# Nanobody mutants against UPF0235 protein GXY02_03690

The target was UPF0235 protein GXY02_03690, from an Actinomycetota bacterium.

Target sequence: MTQTRDGGLSLAVWVTPGAQRSALAGVVDGRLRVRLAAPPVEGRANAELVRFVAQELRVTPRAVSLSAGGRSRRKLLHVAGVTLDDARRRLGL

Starting nanobody: QVQLQESGGGLVQAGGSLRLSCAASGRTISDYVMGWYRQAPGKERELVATITPSGSTIYADSVRGRFTIARDNAKNTVYLQMNSLNPEDTAVYYCNARDYPLPGGGASDYWGQGTQVTVSS

Folding the sequences together gives this model.
């Protein structure tokens, strides 16, 4: 994950839908692995991803947006209002 | 303020298991990111495992599949179950608690004093 020029955060993730609960599943090749408690249906999986990331980073859901990969398991999120250092701390990295 | 006390270290033969405990006092740990770190002689302290308030876990590649971090908020305690130990796991193991940043203030880290784990062949 990287600091963006607008002071936000760019977060590369790999998503696995259909889990019993949403959870972080480590980092592989610089991507944050995320299991989602949502069916593998694009809108529902993306909504749960936004909700879960906002919860883990203690930001409002409006601060989290999907910037790429809407139909892909490889997604790029933008998170406003959190620094790289705070994000690493909150995610246990 | 949080105070952390590790226990459960000791000498164990390769292939064996140990369970480390980290008892917290002063404040409840339910909102903290808790972690285990280790430092071998002549090396820098390295992350072993972390667990978030929501229960998400991160492991170092070297311990994945062998170590399990768990928290018990009712006992204000964090555990590290270490299985299939090898001599490369020999280190002092430290418990860590990460506070969240506050408006206008920095984040605080809290550390235990450490517990020695020695794995003999």
């Amino acid at each position: 994950m990287t600091q963006t020029r607008d002071g936000g955060l760019s977060l590369a993730v790999w998503v696995t839908p259909g889990a019993q609960r949403s959870a972080l599943a480590g980092v592989v090749d610089g991507r944050l692995r995320v299991r989602l408690a949502a069916p593998p249906v694009e809108g529902r999986a993306n909504a749960e991803l936004v909700r879960f990331v906002a919860q883990e980073l203690r930001v409002t859901p409006r601060a989290v947006s999907l910037s790429a990969g809407g139909r892909s398991r490889r997604k790029l999120l933008h998170v406003a209002g959190v620094t790289l250092d705070d994000a690493r701390r909150r995610l246990g990295l | 303020q949080v105070q952390l006390q590790e226990s459960g270290g000791g000498l164990v033969q390769a292939g064996g298991s140990l369970r480390l405990s980290c008892a917290a006092s002063g404040r409840t740990i339910s909102d903290y990111v808790m972690g285990w770190y280790r430092q071998a002689p002549g090396k820098e302290r390295e992350l072993v495992a972390t667990i978030t308030p929501s229960g998400s876990t991160i492991y170092a590649d070297s311990v994945r599949g062998r170590f399990t971090i768990a928290r018990d908020n009712a006992k204000n305690t964090v555990y590290l179950q270490m299985n299939s130990l090898n001599p490369e796991d020999t280190a002092v193991y430290y418990c860590n608690a990460r506070d969240y940043p506050l408006p206008g203030g920095g984040a605080s880290d809290y550390w235990g004093q450490g517990t020695q784990v020695t794995v003999s062949s």

Every structure and every outcome below was computed by a model; nothing was measured at the bench. Residues are numbered sequentially along each chain.

## 1. R98G, Y100F

Both mutations fell in CDR3. In the starting design, the first reference, Arg98 packed on the target's Arg89 despite their like charges, and its side chain hydrogen-bonded to the backbone of target Leu93. Tyr100 packed on target Arg58 and Arg90.

As a variant of the reference, R98G, Y100F was predicted to be a weaker binder, so the reference stayed. The model could not place this mutant reliably, leaving its new contacts unknown. Glycine has no side chain to replace arginine's contacts, which probably contributed, but the pair was not separated.

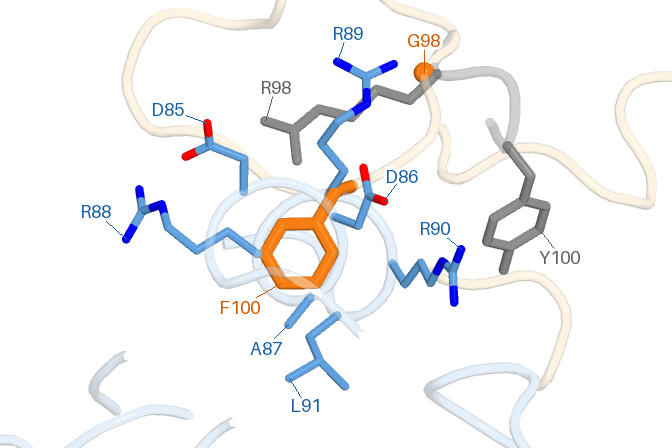
R98G and Y100F laid onto the earlier design's pose, near target Arg88, Arg89, Arg90 and Leu91; old side chains are gray, new ones orange and target residues blue. Each close-up shows one of several predicted models, with close polar atoms joined by dashes; only those that persist from model to model count as bonds in the text.

## 2. D99P, G106R

This mutant changed two more CDR3 positions. Asp99 made a backbone hydrogen bond to target Arg89, while Gly106 had no lasting contact with the target.

Variant D99P, G106R was annotated, by prediction, as affinity-enhancing, and it became the new reference. Pro99 only grazed target Arg89, and Arg106 had no stable partner. Binder Arg98 now also packed on target Gly92, but Ala107 lost its packing on Arg89 and Ser108 its backbone hydrogen bond there. On balance the contacts do not explain the gain, and the two mutations were not tested apart.

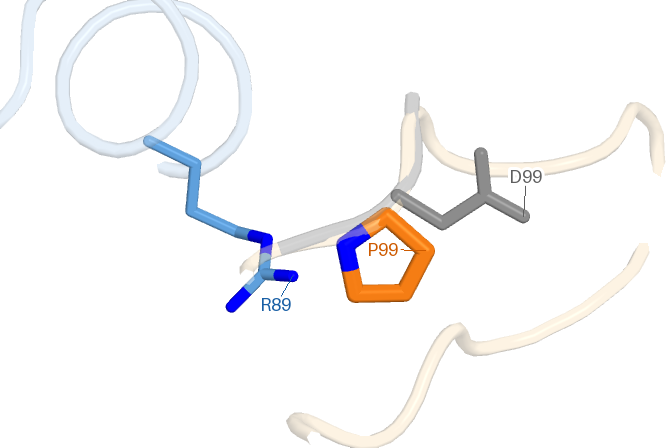
D99P in CDR3, with target Arg89.

## 3. V33A

Val33, in CDR1, packed on target Arg90. The mutation kept a nonpolar residue but shortened it.

The V33A variant, set against the reference, was predicted to be a far weaker binder, and it was not carried forward. No dependable pose emerged, so its contacts cannot be described. The smaller alanine probably left less surface to pack against Arg90.

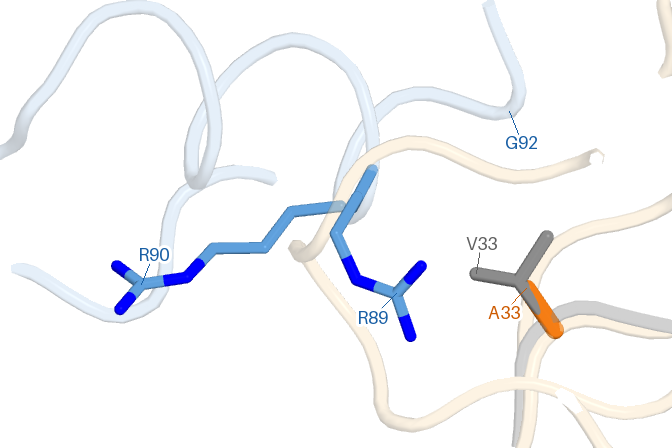
V33A laid onto the earlier design's pose, near target Arg89, Arg90 and Gly92.

## 4. T57A

Thr57, in CDR2, made only slight contact with target Leu24. Alanine removed its hydroxyl and some of its bulk.

As a variant of the reference, T57A was predicted to be a stronger binder, and it became the new reference. Ala57 touched Leu24 as lightly as threonine had. The contacts therefore offer no explanation for the improvement, although the mutation was tested alone.

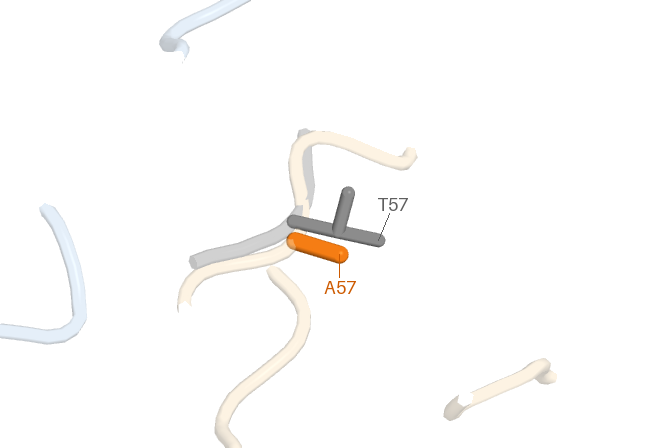
T57A in CDR2; no target residue is close enough to be drawn.

## 5. R98P, R106K

In the new reference, Arg98 hydrogen-bonded to the backbone of target Arg89 and Leu93 and packed on Arg89 and Gly92. Arg106 now formed a salt bridge with target Asp85, though it also lay near the like-charged Arg89.

Variant R98P, R106K was annotated as strongly affinity-lowering in the prediction, and the reference stayed. The interface could not be modelled with confidence. Proline has neither the length nor the charged, hydrogen-bonding end of arginine, a likely handicap at position 98; lysine at 106 kept the positive charge, but its own effect remains unknown.

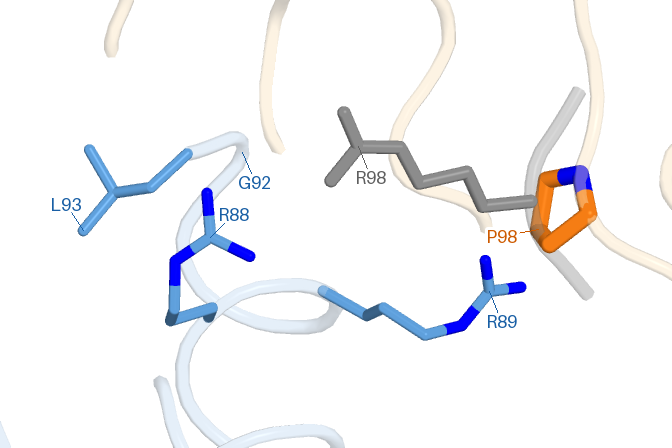
R98P laid onto the earlier design's pose, near target Arg88, Arg89, Gly92 and Leu93.

## 6. I58Y, L102Y

Ile58, in CDR2, packed on target Gly26 and Leu93. Leu102, in CDR3, had no steady contact. Both became tyrosine.

The I58Y, L102Y variant, set against the reference, was predicted to be a much weaker binder and was dropped. Its pose was too uncertain to show what either tyrosine touched. Tyrosine is larger and more polar than isoleucine, so it may have suited the contact with Gly26 and Leu93 poorly, but Tyr102 could also have contributed.

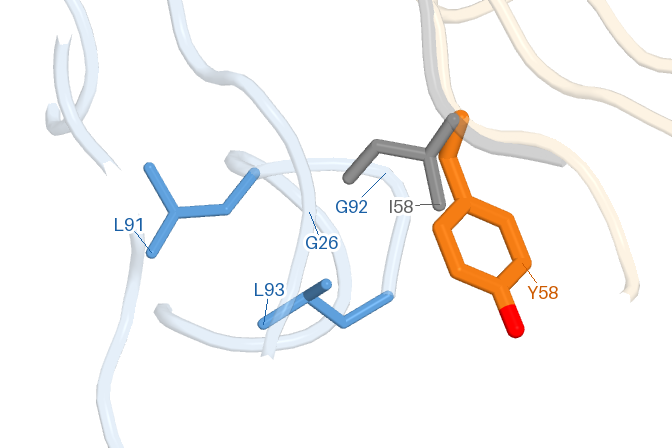
I58Y laid onto the earlier design's pose, near target Gly26, Leu91, Gly92 and Leu93.

## 7. S54N, A107G, D109E

Ser54, in CDR2, hydrogen-bonded to target Glu56. In CDR3, Ala107 lightly touched target Arg89, and Asp109 formed a salt bridge with that same arginine.

As a variant of the reference, S54N, A107G, D109E was predicted to be a far weaker binder, leaving the reference unchanged. The model gave no trustworthy placement. Glutamate preserved the negative charge at 109 but is longer than aspartate, so a poorer fit is possible; the three effects cannot be separated.

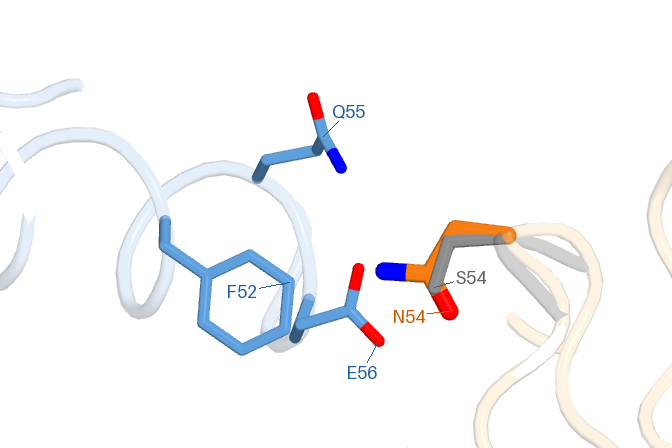
S54N laid onto the earlier design's pose, near target Phe52, Gln55 and Glu56.

## 8. V33A, I58N, D109S

This mutant altered one residue in each CDR. Val33 packed on target Arg90, Ile58 packed on target Gly26 and Leu93, and Asp109 held its salt bridge with target Arg89.

Variant V33A, I58N, D109S was annotated, again by prediction, as severely affinity-lowering; the reference stayed. Without a reliable pose, the replacement contacts are unknown. The mutations removed nonpolar bulk at 33, nonpolar character at 58 and negative charge at 109, and any of these losses may have mattered.

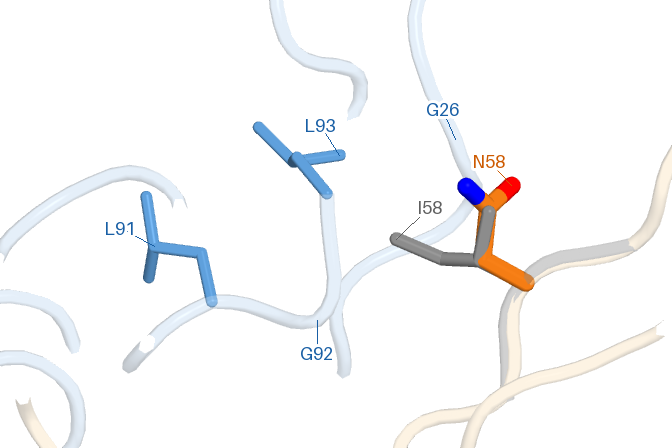
I58N laid onto the earlier design's pose, near target Gly26, Leu91, Gly92 and Leu93.

## 9. R98F, L102Y

Arg98 still hydrogen-bonded to the backbone of target Arg89 and Leu93 and packed on Arg89 and Gly92. Leu102 had no steady partner on the target.

The R98F, L102Y variant, set against the reference, was predicted to be a far weaker binder and was not kept. The modelled complex was again unreliable. Phenylalanine could offer packing but not arginine's side-chain hydrogen bonds, a probable cost, though L102Y may have added its own.

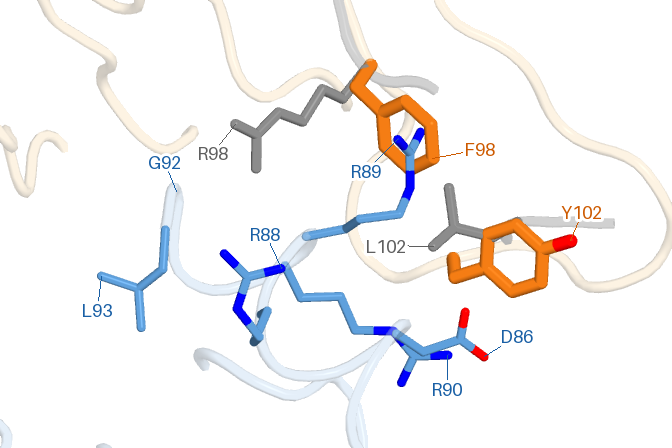
R98F and L102Y laid onto the earlier design's pose, near target Arg88, Arg89, Gly92 and Leu93.

## 10. P99D, R106G

These mutations restored the starting residues at two CDR3 positions. Pro99 lightly touched target Arg89; Arg106 formed a salt bridge with target Asp85 and sat near like-charged Arg89.

As a variant of the reference, P99D, R106G was predicted to be a weaker binder, and the reference stayed. Asp99 still only brushed Arg89, and Gly106 had no steady contact. Binder Ala107 regained packing on Arg89, and Ser108 regained its backbone hydrogen bond there. Losing the charge pair with Asp85 may have outweighed those gains, but the mutations were again made together.

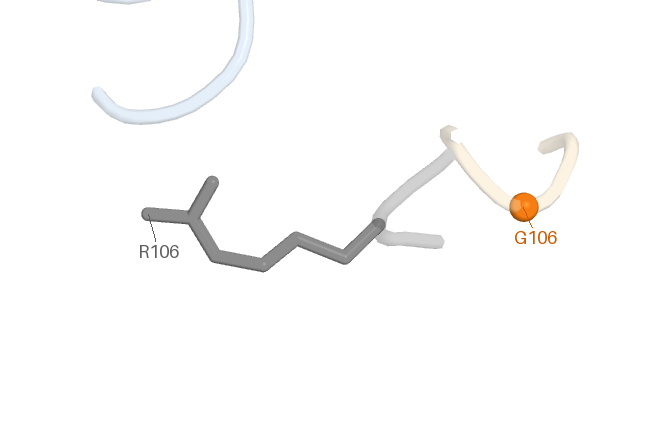
R106G, with the old binder laid onto the new pose; no target residue is close enough to be drawn.

## 11. T50L, R98Q, Y100E

Thr50, in CDR2, packed on target Gly92 and hydrogen-bonded to its backbone. Arg98 held the backbone of target Arg89 and Leu93 and packed on Arg89 and Gly92, while Tyr100 packed on target Arg58 and Arg90.

Variant T50L, R98Q, Y100E was annotated as strongly affinity-lowering, by prediction, and was set aside. No pose was secure enough to read. Leucine's side chain cannot replace threonine's hydrogen bond, and glutamate lacks tyrosine's aromatic ring despite carrying a charge opposite to the nearby arginines. These are plausible costs, not separable ones.

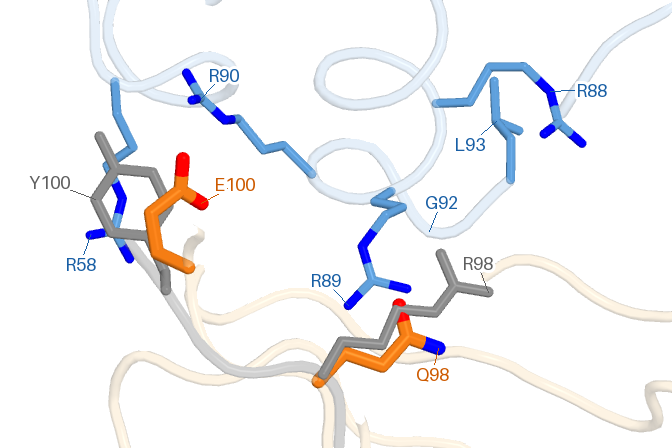
R98Q and Y100E laid onto the earlier design's pose, near target Arg58, Arg89, Arg90 and Leu93.

## 12. I58L, L102P, G105R

Ile58 packed on target Gly26 and Leu93. In CDR3, neither Leu102 nor Gly105 had a steady target contact.

The I58L, L102P, G105R variant, set against the reference, was predicted to be a stronger binder and became the new reference. Leu58 kept the contacts with Gly26 and Leu93 and added packing on Gly92. Pro102 and Arg105 still had no lasting contact. Leucine preserved isoleucine's nonpolar character and approximate size, which may have helped, but the gain belongs to the trio.

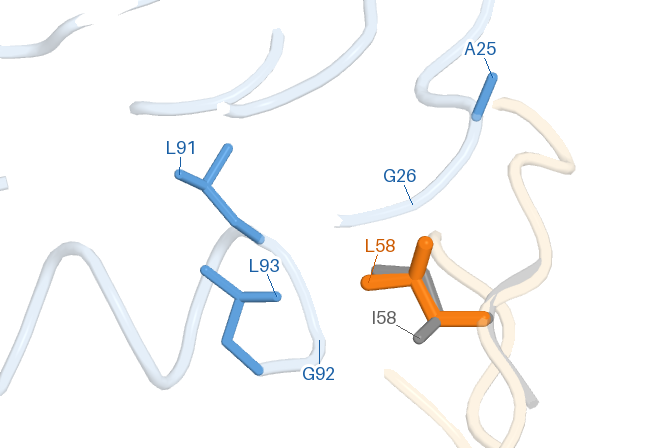
I58L in CDR2, with target Gly26, Leu91, Gly92 and Leu93.

## 13. P99I

Pro99 made slight contact with target Arg89. Isoleucine replaced its ring with a flexible nonpolar side chain.

As a variant of the reference, P99I was predicted to be a far weaker binder, so the reference stayed. Ile99 had no steady contact. Tyr100 gained a side-chain hydrogen bond to the backbone of target Arg90, but Gly55 lost its backbone hydrogen bond to target Arg21, and Leu58 and Arg98 both lost packing on Gly92. Proline's more restricted backbone may have helped hold the loop in a favorable shape.

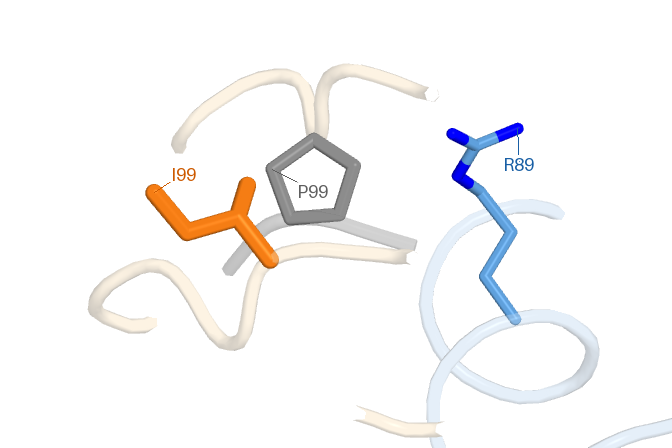
P99I in CDR3, with target Arg89.

## 14. V33A, L58N

Val33 packed on target Arg90, and Leu58 on target Gly26, Gly92 and Leu93.

Variant V33A, L58N was annotated, in the prediction, as severely affinity-lowering and was not carried forward. The model could not settle the complex. Asparagine is polar where leucine had made nonpolar contacts, and alanine is smaller than valine; both changes probably weakened packing, in unknown proportions.

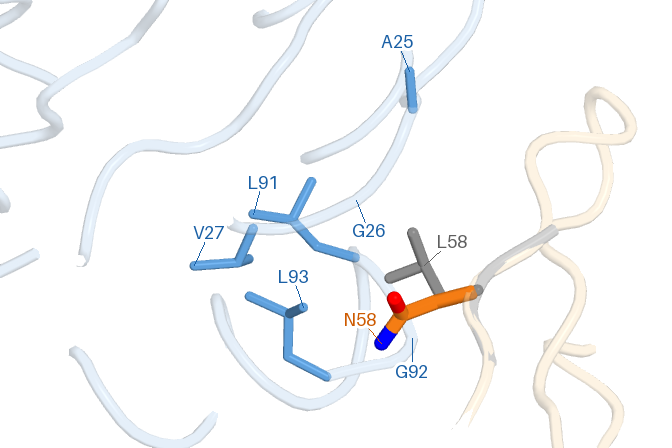
L58N laid onto the earlier design's pose, near target Gly26, Leu91, Gly92 and Leu93.

## 15. G55A, S56T, Y100Q

In CDR2, Gly55 made a backbone hydrogen bond to target Arg21, while Ser56 packed on target Leu24 and hydrogen-bonded to its backbone. Tyr100 packed on target Arg58 and Arg90 and hydrogen-bonded to the backbone of Arg58.

The G55A, S56T, Y100Q variant, set against the reference, was predicted to be a far weaker binder; the reference stayed. Ala55 lost its contact, and Thr56 kept only the packing. Gln100 still packed on both arginines, but its hydrogen bond moved to the backbone of target Arg89. Elsewhere, Thr52 lost its hydrogen bond to target Glu56, Ser54 its backbone bond to Arg21, and Leu58 its packing on Gly92. This broad loss of contacts is consistent with the result, but no single mutation can be blamed.

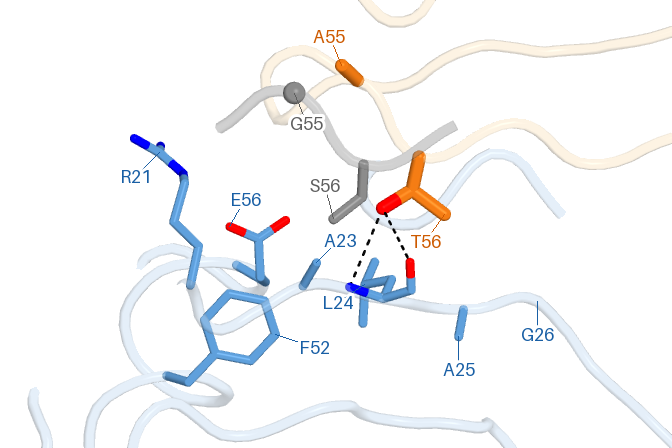
G55A and S56T in CDR2, with target Arg21, Leu24, Gly26 and Glu56.

## 16. T50Y, P99R, Y100W

Thr50 packed on target Gly92 and hydrogen-bonded to its backbone. Pro99 grazed target Arg89, and Tyr100 kept its packing on target Arg58 and Arg90 and its hydrogen bond to Arg58's backbone.

As a variant of the reference, T50Y, P99R, Y100W was predicted to be a much weaker binder and was rejected. Its pose remained unresolved. All three replacements were larger, so crowding is possible, and Arg99 also brought positive charge near Arg89.

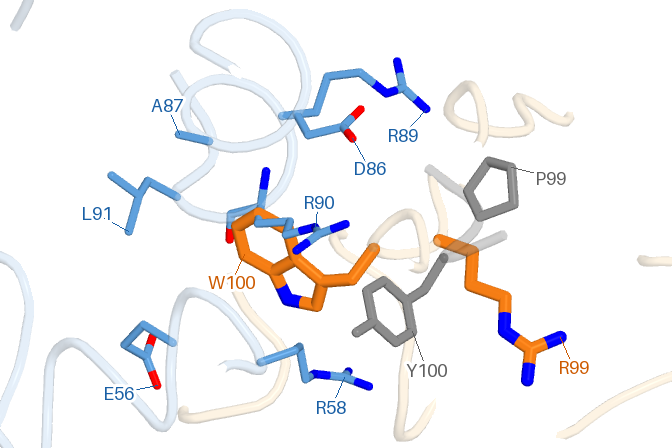
P99R and Y100W laid onto the earlier design's pose, near target Arg58, Arg89, Arg90 and Leu91.

## 17. S54F

Ser54 made a backbone hydrogen bond to target Arg21 and a hydrogen bond to target Glu56. Phenylalanine replaced its small polar side chain with an aromatic one.

Variant S54F was annotated as affinity-preserving, by prediction, and the reference stayed. Phe54 kept the backbone bond to Arg21 and packed on target Gln55 and Glu56. Thr52 gained packing on Glu56 and Ser56 a hydrogen bond to it, while Gly55 lost its bond to Arg21 and Leu58 its packing on Gly92. The new packing may have offset the lost contacts.

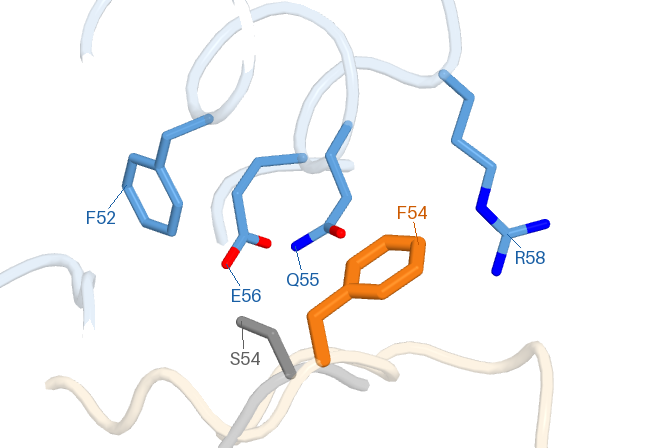
S54F in CDR2, with target Phe52, Gln55, Glu56 and Arg58.

## Final design

The best design was the reference set by I58L, L102P, G105R, which also carried D99P, G106R and T57A. It was predicted to bind far more strongly than the starting nanobody, with a confidently modelled interface.

Final nanobody: QVQLQESGGGLVQAGGSLRLSCAASGRTISDYVMGWYRQAPGKERELVATITPSGSALYADSVRGRFTIARDNAKNTVYLQMNSLNPEDTAVYYCNARPYPPPGRRASDYWGQGTQVTVSS

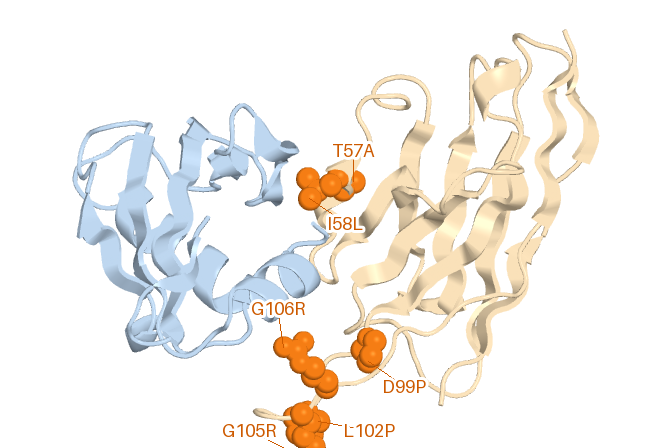
The whole final complex, with the target pale blue, the binder pale orange and the side chains that differ from the start shown as orange spheres.

## What this target wants from a binder

The predictions favor a nonpolar CDR1 residue at position 33 with at least valine's bulk over alanine's, to pack on target Arg90. At 58, they favor leucine or isoleucine against target Gly26 and Leu93; mutants with tyrosine or asparagine there fared far worse, though always alongside other changes.

In CDR3, Arg98 is best kept for its hydrogen bonds to the backbone of Arg89 and Leu93. Glycine, proline, phenylalanine and glutamine all appeared in weaker mutants, never alone. Tyr100 offers an aromatic surface to Arg58 and Arg90, and Asp109 a negative charge to Arg89; replacements at both were tested only in combinations, so their separate value is less certain. Pro99 was clearly favored over isoleucine despite its slight contact. The arginines at 105 and 106 arrived in improved combinations, but their individual contributions are unproven.

In CDR2, small hydrogen-bonding residues suit 50 and 56, and glycine suits 55, although these too were changed only in groups. Position 54 is more forgiving: serine and phenylalanine were predicted to perform about equally. Alanine at 57 was favored over threonine for reasons the contacts do not reveal. The main things to avoid are trimming Val33, putting polar groups at 58, and giving up Arg98's hydrogen bonds.